Designing a nanobody against bacterial DNA polymerase III

The starting design is a 114-residue nanobody that rests its CDR1 and CDR2 loops on a mostly helical surface of bacterial DNA polymerase III, possibly a single domain of it. All structures and binding changes here are computed from modelled interfaces rather than measured.

Target: MEVNDIVLFDHQLLLNRSNNIDYKEGIIKSTISLMNFLKKNDLLIGIDPFNEDGSIKENIVIRKSNVTDEGFQLFVKPVNNWWNALDRGTPPEKVTILENGLKKILAAKK

Starting binder: QVQLVESGGGLVQAEGSLRLSCLVSGDVNPLDAMGWYRQAPGKQREFVARILPFGVTEYADSVRGRFTISKDNSKKTLYLQMGSLQPEDTAVYYCRLESTYDYWGQGTQVTVSS

Structure prediction before any mutation:
């Protein structure tokens, strides 16, 4: 029976999909950007995707319970929009789509 | 509830070309991998080509240089351009979406006559 705490992001599942080095680098860079964004904006609950030395953890799994309501809303659409942009050539460090998405989510709460 | 529908198969002469399409319905994660597999009568289903994020493509050695995989995210469509077709390319071609779950289409027949 599946638990109601759905998986939103699984780094190892994505990373292990292919041994192609360009693919793996893309997954790693995009994961770093996403985890930095989530942590910087206080969207994570009970999880820290970074080791003490600042490197990203190898086994990151983000579940619904690991994000605030706003973090969950970000995964509903803005994260997918951002992933599409990366697929089309947007540099992984450019998180403008995520920033704009969060602004809209926060504004809607008022 | 993802569904995959293949089209574009048919009968073609050796050295000919065909373009297969796979229309995806439902919600698709942009990081999912999409690909083509084929199964000839009495044989196991085999990998043909796969497209991953960041412009990465992978091909079986038997089709490299002859087949080209591509996708159009706005149309939710995966393509396989098949050139220099040979009788041994005869098979049912299946579209696959590699997500949290594996999704498969029902297949489209490609028959290459000598």

Numbering is sequential along each chain, not by an antibody scheme. The binder's P30 and L31 lie against target W83, its L52, P53, F54 and V56 gather around target Y23, and its R50 and E58 hydrogen-bond to target R17 and S18. Every change is to the binder and is compared with the current lead, initially this design.

1. Would D32Q tighten or loosen the grip on the target? Prediction: loosen it. Both side chains at this CDR1 position only graze target R17, but the binder's L31 and A33 lose their contacts with that arginine, and L31 leaves target L14. Aspartate's negative charge may help hold the loop there.

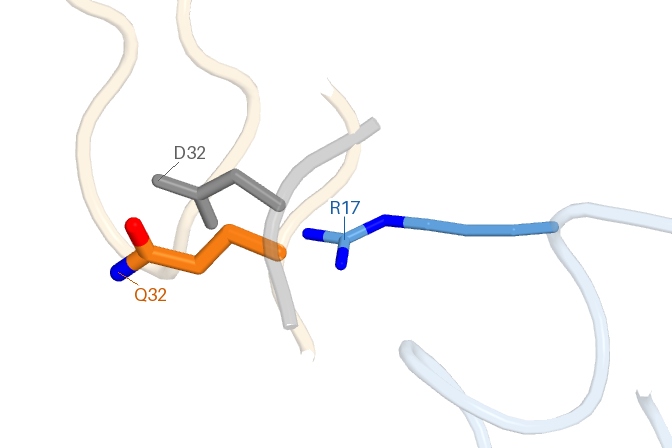
D32Q beside target R17, with the old side chain gray, the new one orange and target residues blue. These views use one predicted model apiece and draw its polar contacts as dashes; the text goes by what most predictions agree on, which may be fewer bonds.

2. Is the binder worse after R50Q+V56I+S99D? Prediction: yes, much worse. In CDR2, Q50 loses arginine's hydrogen bond to the backbone of target R17, while I56 keeps valine's contacts. D99 in CDR3 only skims the target. The lost bond is a plausible cause, but the changes are not separated.

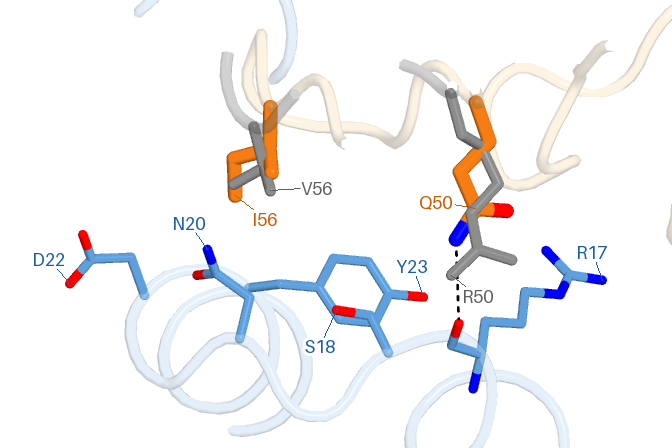
V56I and R50Q with target R17, S18, N20, D22 and Y23.

3. What is the binding outcome of V56F? Prediction: a reduction. Phenylalanine meets target N20, D22 and Y23 as valine does, but the binder's F54 loses touch with Y23. The larger ring may crowd this part of CDR2.

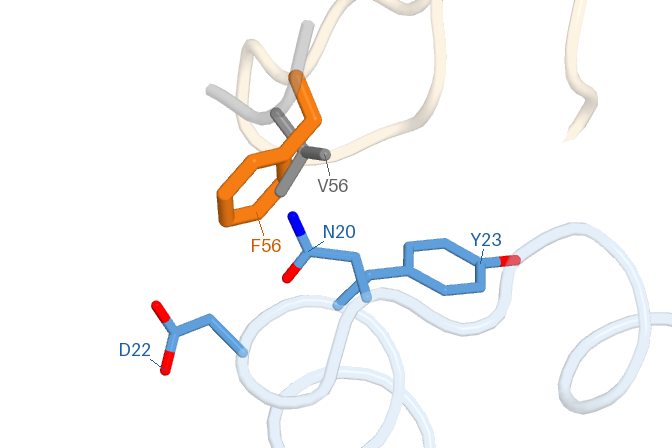
V56F with target N20, D22 and Y23.

4. How does A33D look for binding? Prediction: poor; binding deteriorates. Alanine's simple contact with target R17 becomes a salt bridge, while the binder's L52 slips off target S18. Stripping water from the new charge may cost more than the pairing returns.

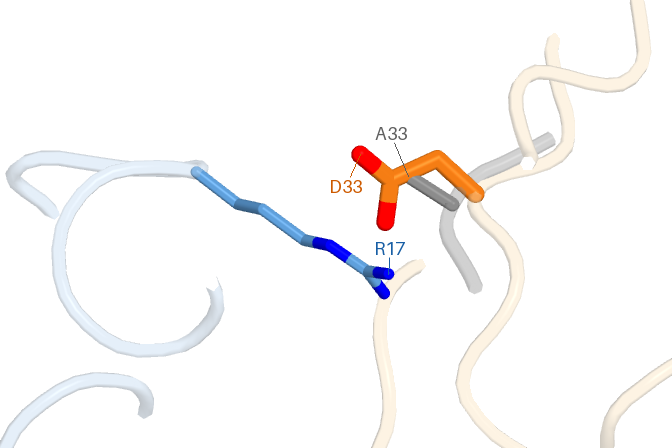
A33D beside target R17.

5. Does L52D weaken binding? Prediction: yes, severely. Leucine nestles among target R17, S18 and Y23, whereas the aspartate variant cannot be placed reliably. A short, charged side chain probably cannot replace that nonpolar surface, even beside an arginine.

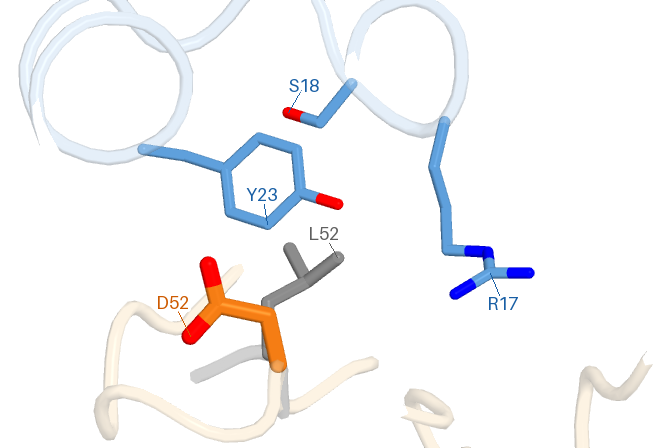
L52D laid onto the earlier design's pose, with target R17, S18 and Y23.

6. Would A33P strengthen the grip? Prediction: no, binding stays roughly where it was. Proline touches target R17 as alanine does. The binder's D32 gains a salt bridge to R17 while its L52 leaves R17 and S18, so gains and losses may cancel. The starting design remains the current lead.

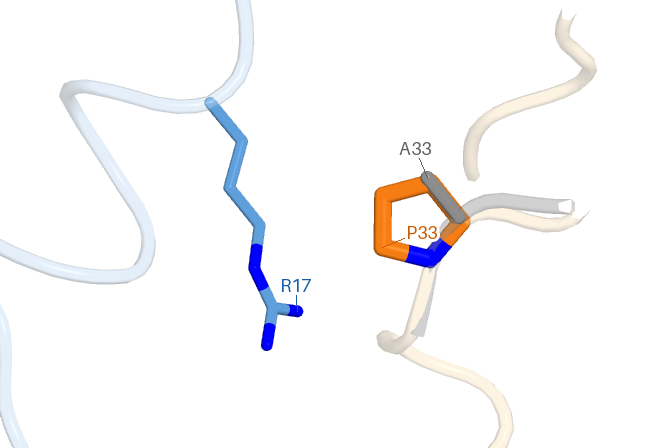
A33P beside target R17.

7. Would F54L tighten or loosen the grip? Prediction: tighten it. Leucine keeps the contacts with target G26, I27 and L86 and the backbone hydrogen bond to target D87, trading target Y23 for W83. The binder's P53 also reaches target L14. A branched aliphatic side chain seems to fit between these helices better than a flat ring. This becomes the current lead.

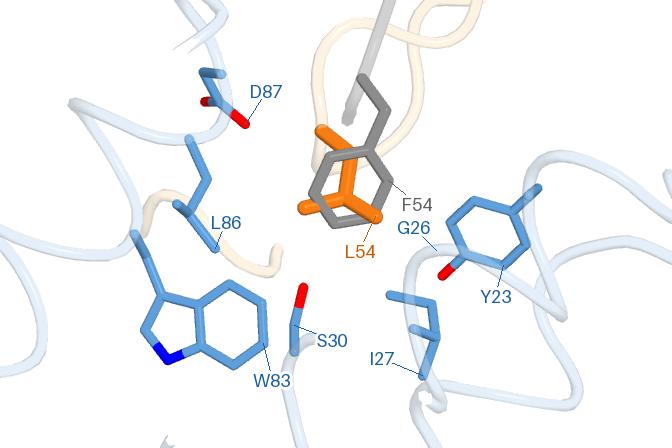
F54L with target Y23, G26, I27, W83, L86 and D87.

8. Is the binder worse after V28I+L31N+L54F? Prediction: yes, it binds worse. I28 gains only a glancing touch on target N80, N31 keeps leucine's contacts, and F54 adds target Y23. Elsewhere, the binder's P53 leaves target L14. Undoing the previous gain may contribute, though no change is isolated here.

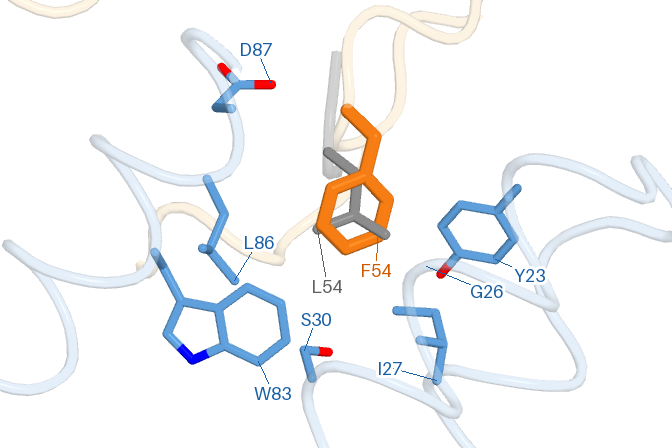
L54F with target Y23, G26, I27, W83, L86 and D87.

9. What is the binding outcome of L54T? Prediction: a large reduction. The variant has no dependable modelled position on the target. Threonine is probably too short and polar for the pocket that leucine fills among target G26, I27, W83 and L86.

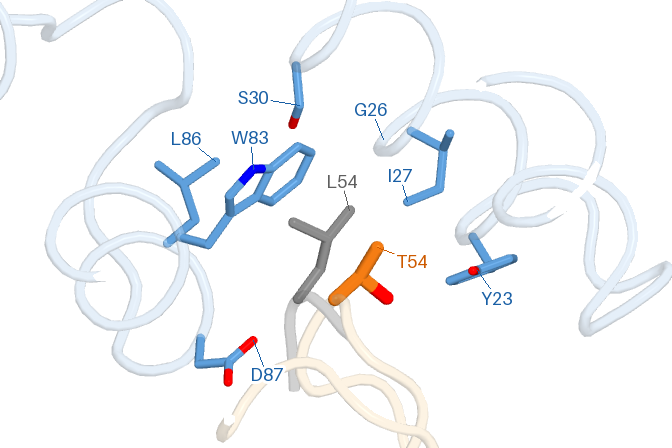
L54T laid onto the earlier design's pose, with target G26, I27, W83 and L86.

10. How does P53G look for binding? Prediction: poor; binding declines. Proline sits against target L14 and Y23, whereas glycine merely brushes target Y23 and D87. The binder's L54 also loses target W83. Proline likely supplies both nonpolar surface and the stiffness that positions its neighbour.

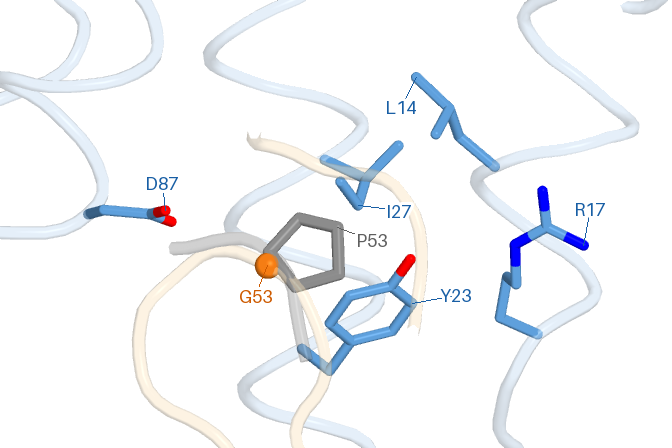
P53G with target L14, R17, Y23, I27 and D87.

11. Does L31Q+G55N+E58N weaken binding? Prediction: yes, it does. Q31 adds target F9 but drops the backbone hydrogen bond to target R17, and N58 loses glutamate's bond to target S18. N55, like glycine, hardly meets target D87. Either lost bond could matter, but the blame cannot be divided.

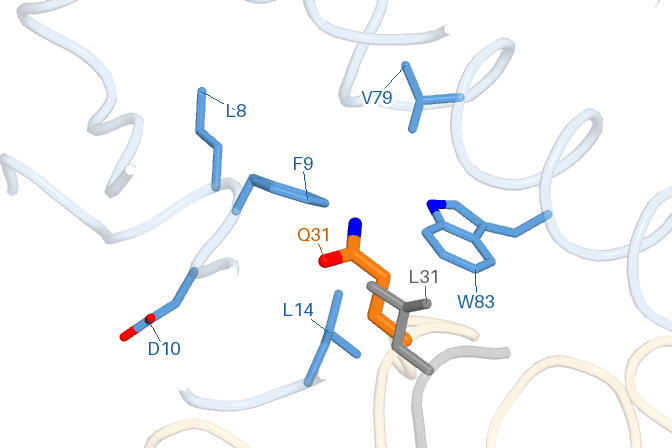
L31Q with target L8, F9, D10, L14, V79 and W83.

12. Would P30Y+L31Q+L54I strengthen the grip? Prediction: no, it weakens it. Y30 leaves target N80 and N84 for F9 and V79, and hydrogen-bonds to the target backbone at L8. Q31 bonds to it at D10 but leaves target W83, while I54 adds target Y23. The new contacts may not repay what CDR1 gives up.

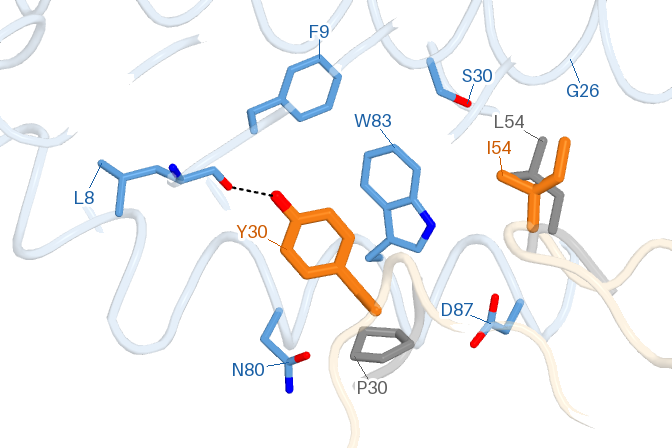
L54I and P30Y with target L8, F9, G26, N80, W83 and D87.

13. Would R50K tighten or loosen the grip? Prediction: tighten it. Lysine keeps the hydrogen bond to the backbone of target R17, and the contacts, which show only losses elsewhere, do not explain the gain. Its smaller charged tip may sit more easily beside that arginine. R50K joins F54L in the current lead.

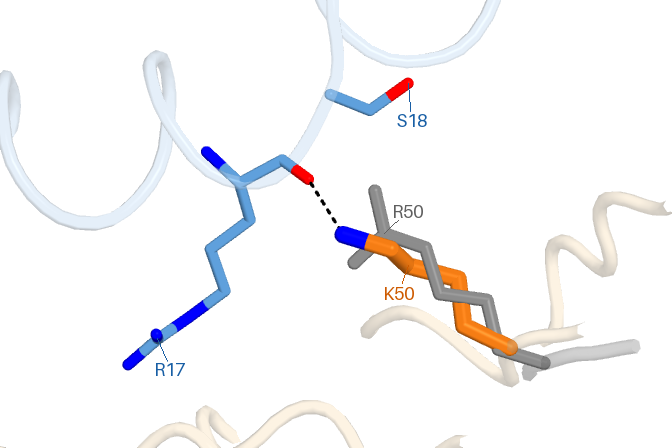
R50K with target R17 and S18.

14. Is the binder worse after L52F? Prediction: yes, far worse. Phenylalanine touches target R17, S18 and Y23 as leucine does, but the binder's K50 and E98 lose hydrogen bonds to R17, and its G55 loses one to target D87. The bulkier ring may wedge the surfaces apart.

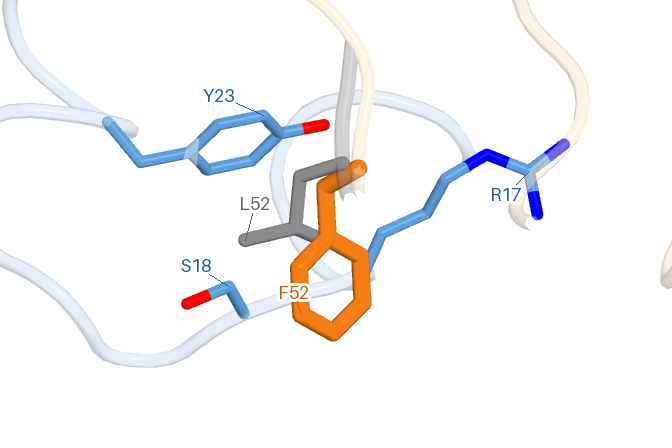
L52F with target R17, S18 and Y23.

15. What is the binding outcome of L54Y? Prediction: a steep reduction. Tyrosine gains a hydrogen bond to target S30 but gives up target W83, and the binder's G55 loses its backbone bond to target D87. The ring seems to displace the loop at a cost its hydroxyl cannot recover.

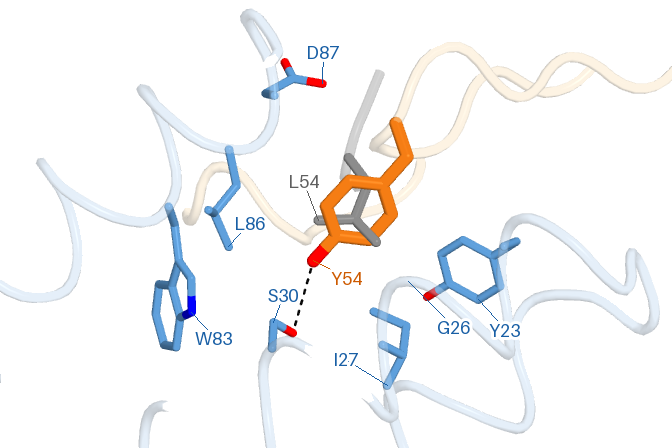
L54Y with target G26, I27, S30, W83, L86 and D87.

16. How does N29F+L31T+T100L look for binding? Prediction: promising; binding improves. T31 retains target L14, W83 and the backbone bond to R17, though not the F9 contact leucine makes by now. F29 and L100 remain at the fringes, near target N80 and L13 respectively. The binder's S99 gains a backbone bond to target R17, while its K71 loses a salt bridge to target D87. No single change can take the credit, and all three enter the current lead.

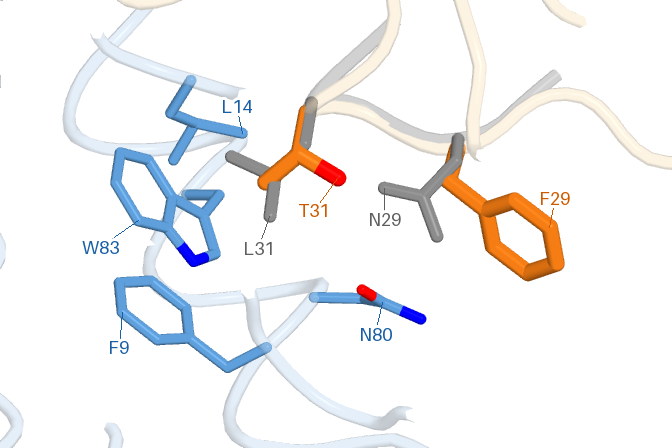
L31T and N29F with target F9, L14, N80 and W83.

17. Does L54F weaken binding? Prediction: yes, sharply. Phenylalanine regains target Y23 but loses W83, and the binder's G55 loses its bond to target D87, as with tyrosine. Made alone, this reversal supports the inference that the pocket suits leucine's shape better than a ring.

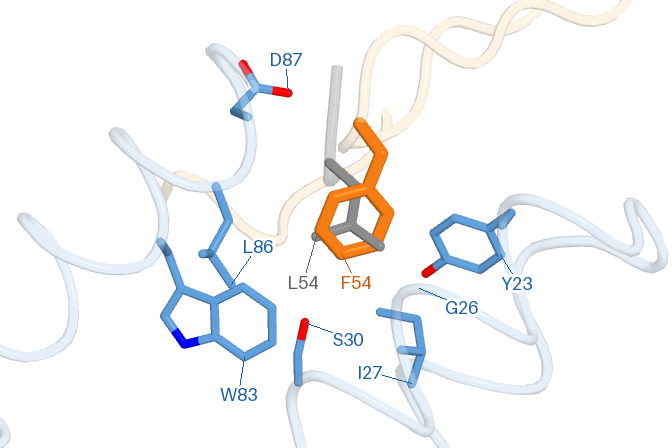
L54F with target Y23, G26, I27, W83, L86 and D87.

18. Would P30R strengthen the grip? Prediction: no, it weakens it greatly. Arginine keeps proline's contacts with target N80, W83 and N84, adding a hydrogen bond to N84 and a salt bridge to target D87. The contacts do not explain the drop; CDR1 may depend on proline's rigidity.

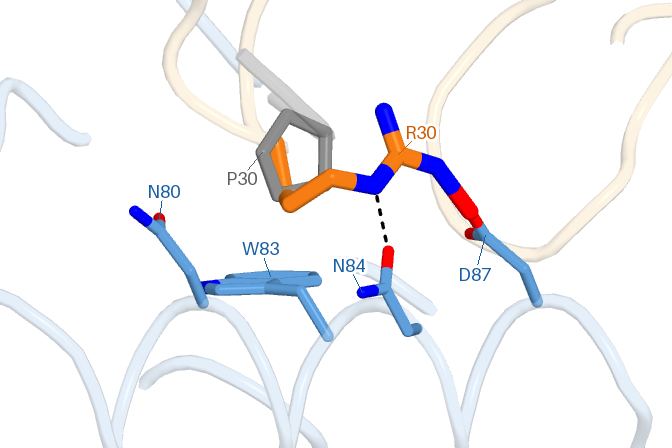
P30R with target N80, W83, N84 and D87.

19. Would E58Y tighten or loosen the grip? Prediction: loosen it considerably. Glutamate hydrogen-bonds to target S18, whereas the tyrosine variant yields no trustworthy pose. Losing that bond, adding bulk or removing a negative charge near target R17 could each contribute.

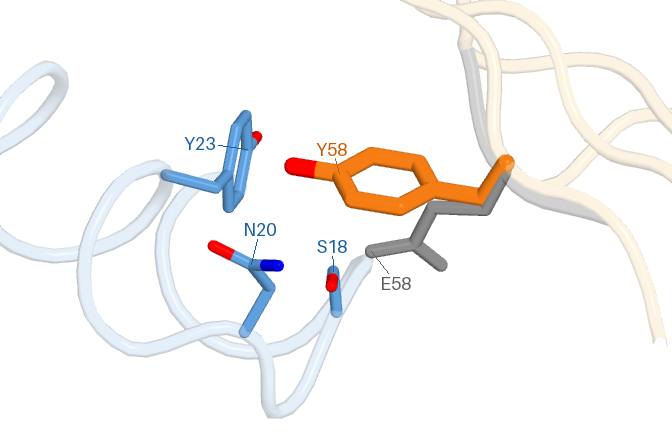
E58Y laid onto the earlier design's pose, with target S18, N20 and Y23.

The best design comes from trial 16 and carries N29F+L31T+R50K+F54L+T100L. Its interface is modelled with confidence, and it is predicted to bind far better than the starting design.

Final binder: QVQLVESGGGLVQAEGSLRLSCLVSGDVFPTDAMGWYRQAPGKQREFVAKILPLGVTEYADSVRGRFTISKDNSKKTLYLQMGSLQPEDTAVYYCRLESLYDYWGQGTQVTVSS

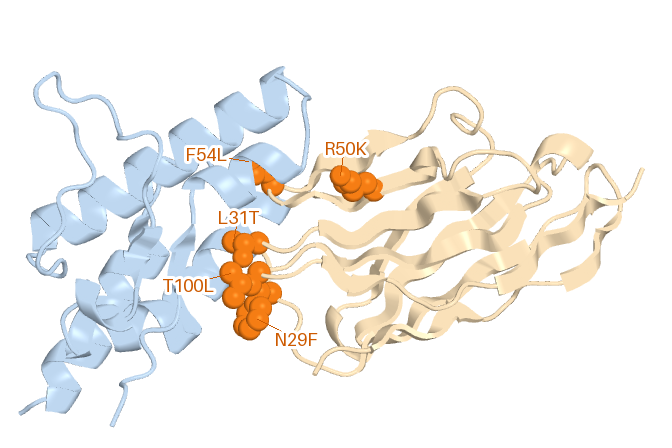
The final complex, target pale blue and binder pale orange, with side chains that differ from the start as orange spheres.

The predictions favor a closely fitted, nonpolar CDR2: L52 against target R17, S18 and Y23, a rigid P53, a modest V56 on target Y23, and L54 among target G26, I27, W83 and L86. In CDR1 they favor P30 against target W83 and aspartate at 32, with T31 accommodated in the best combination.

The favored polar contacts are K50 to the backbone of target R17 and E58 to target S18. The binder's own backbone adds hydrogen bonds to target R17 from positions 31, 98 and 99, and to target D87 from 54 and 55.

The predictions argue against aromatic rings at binder positions 52, 54, 56 and 58, short polar replacements for the two leucines, and giving up the prolines at 30 and 53. They also discourage adding a charge at 30 or 33 for the sake of a salt bridge, since fit appears to matter more on this surface.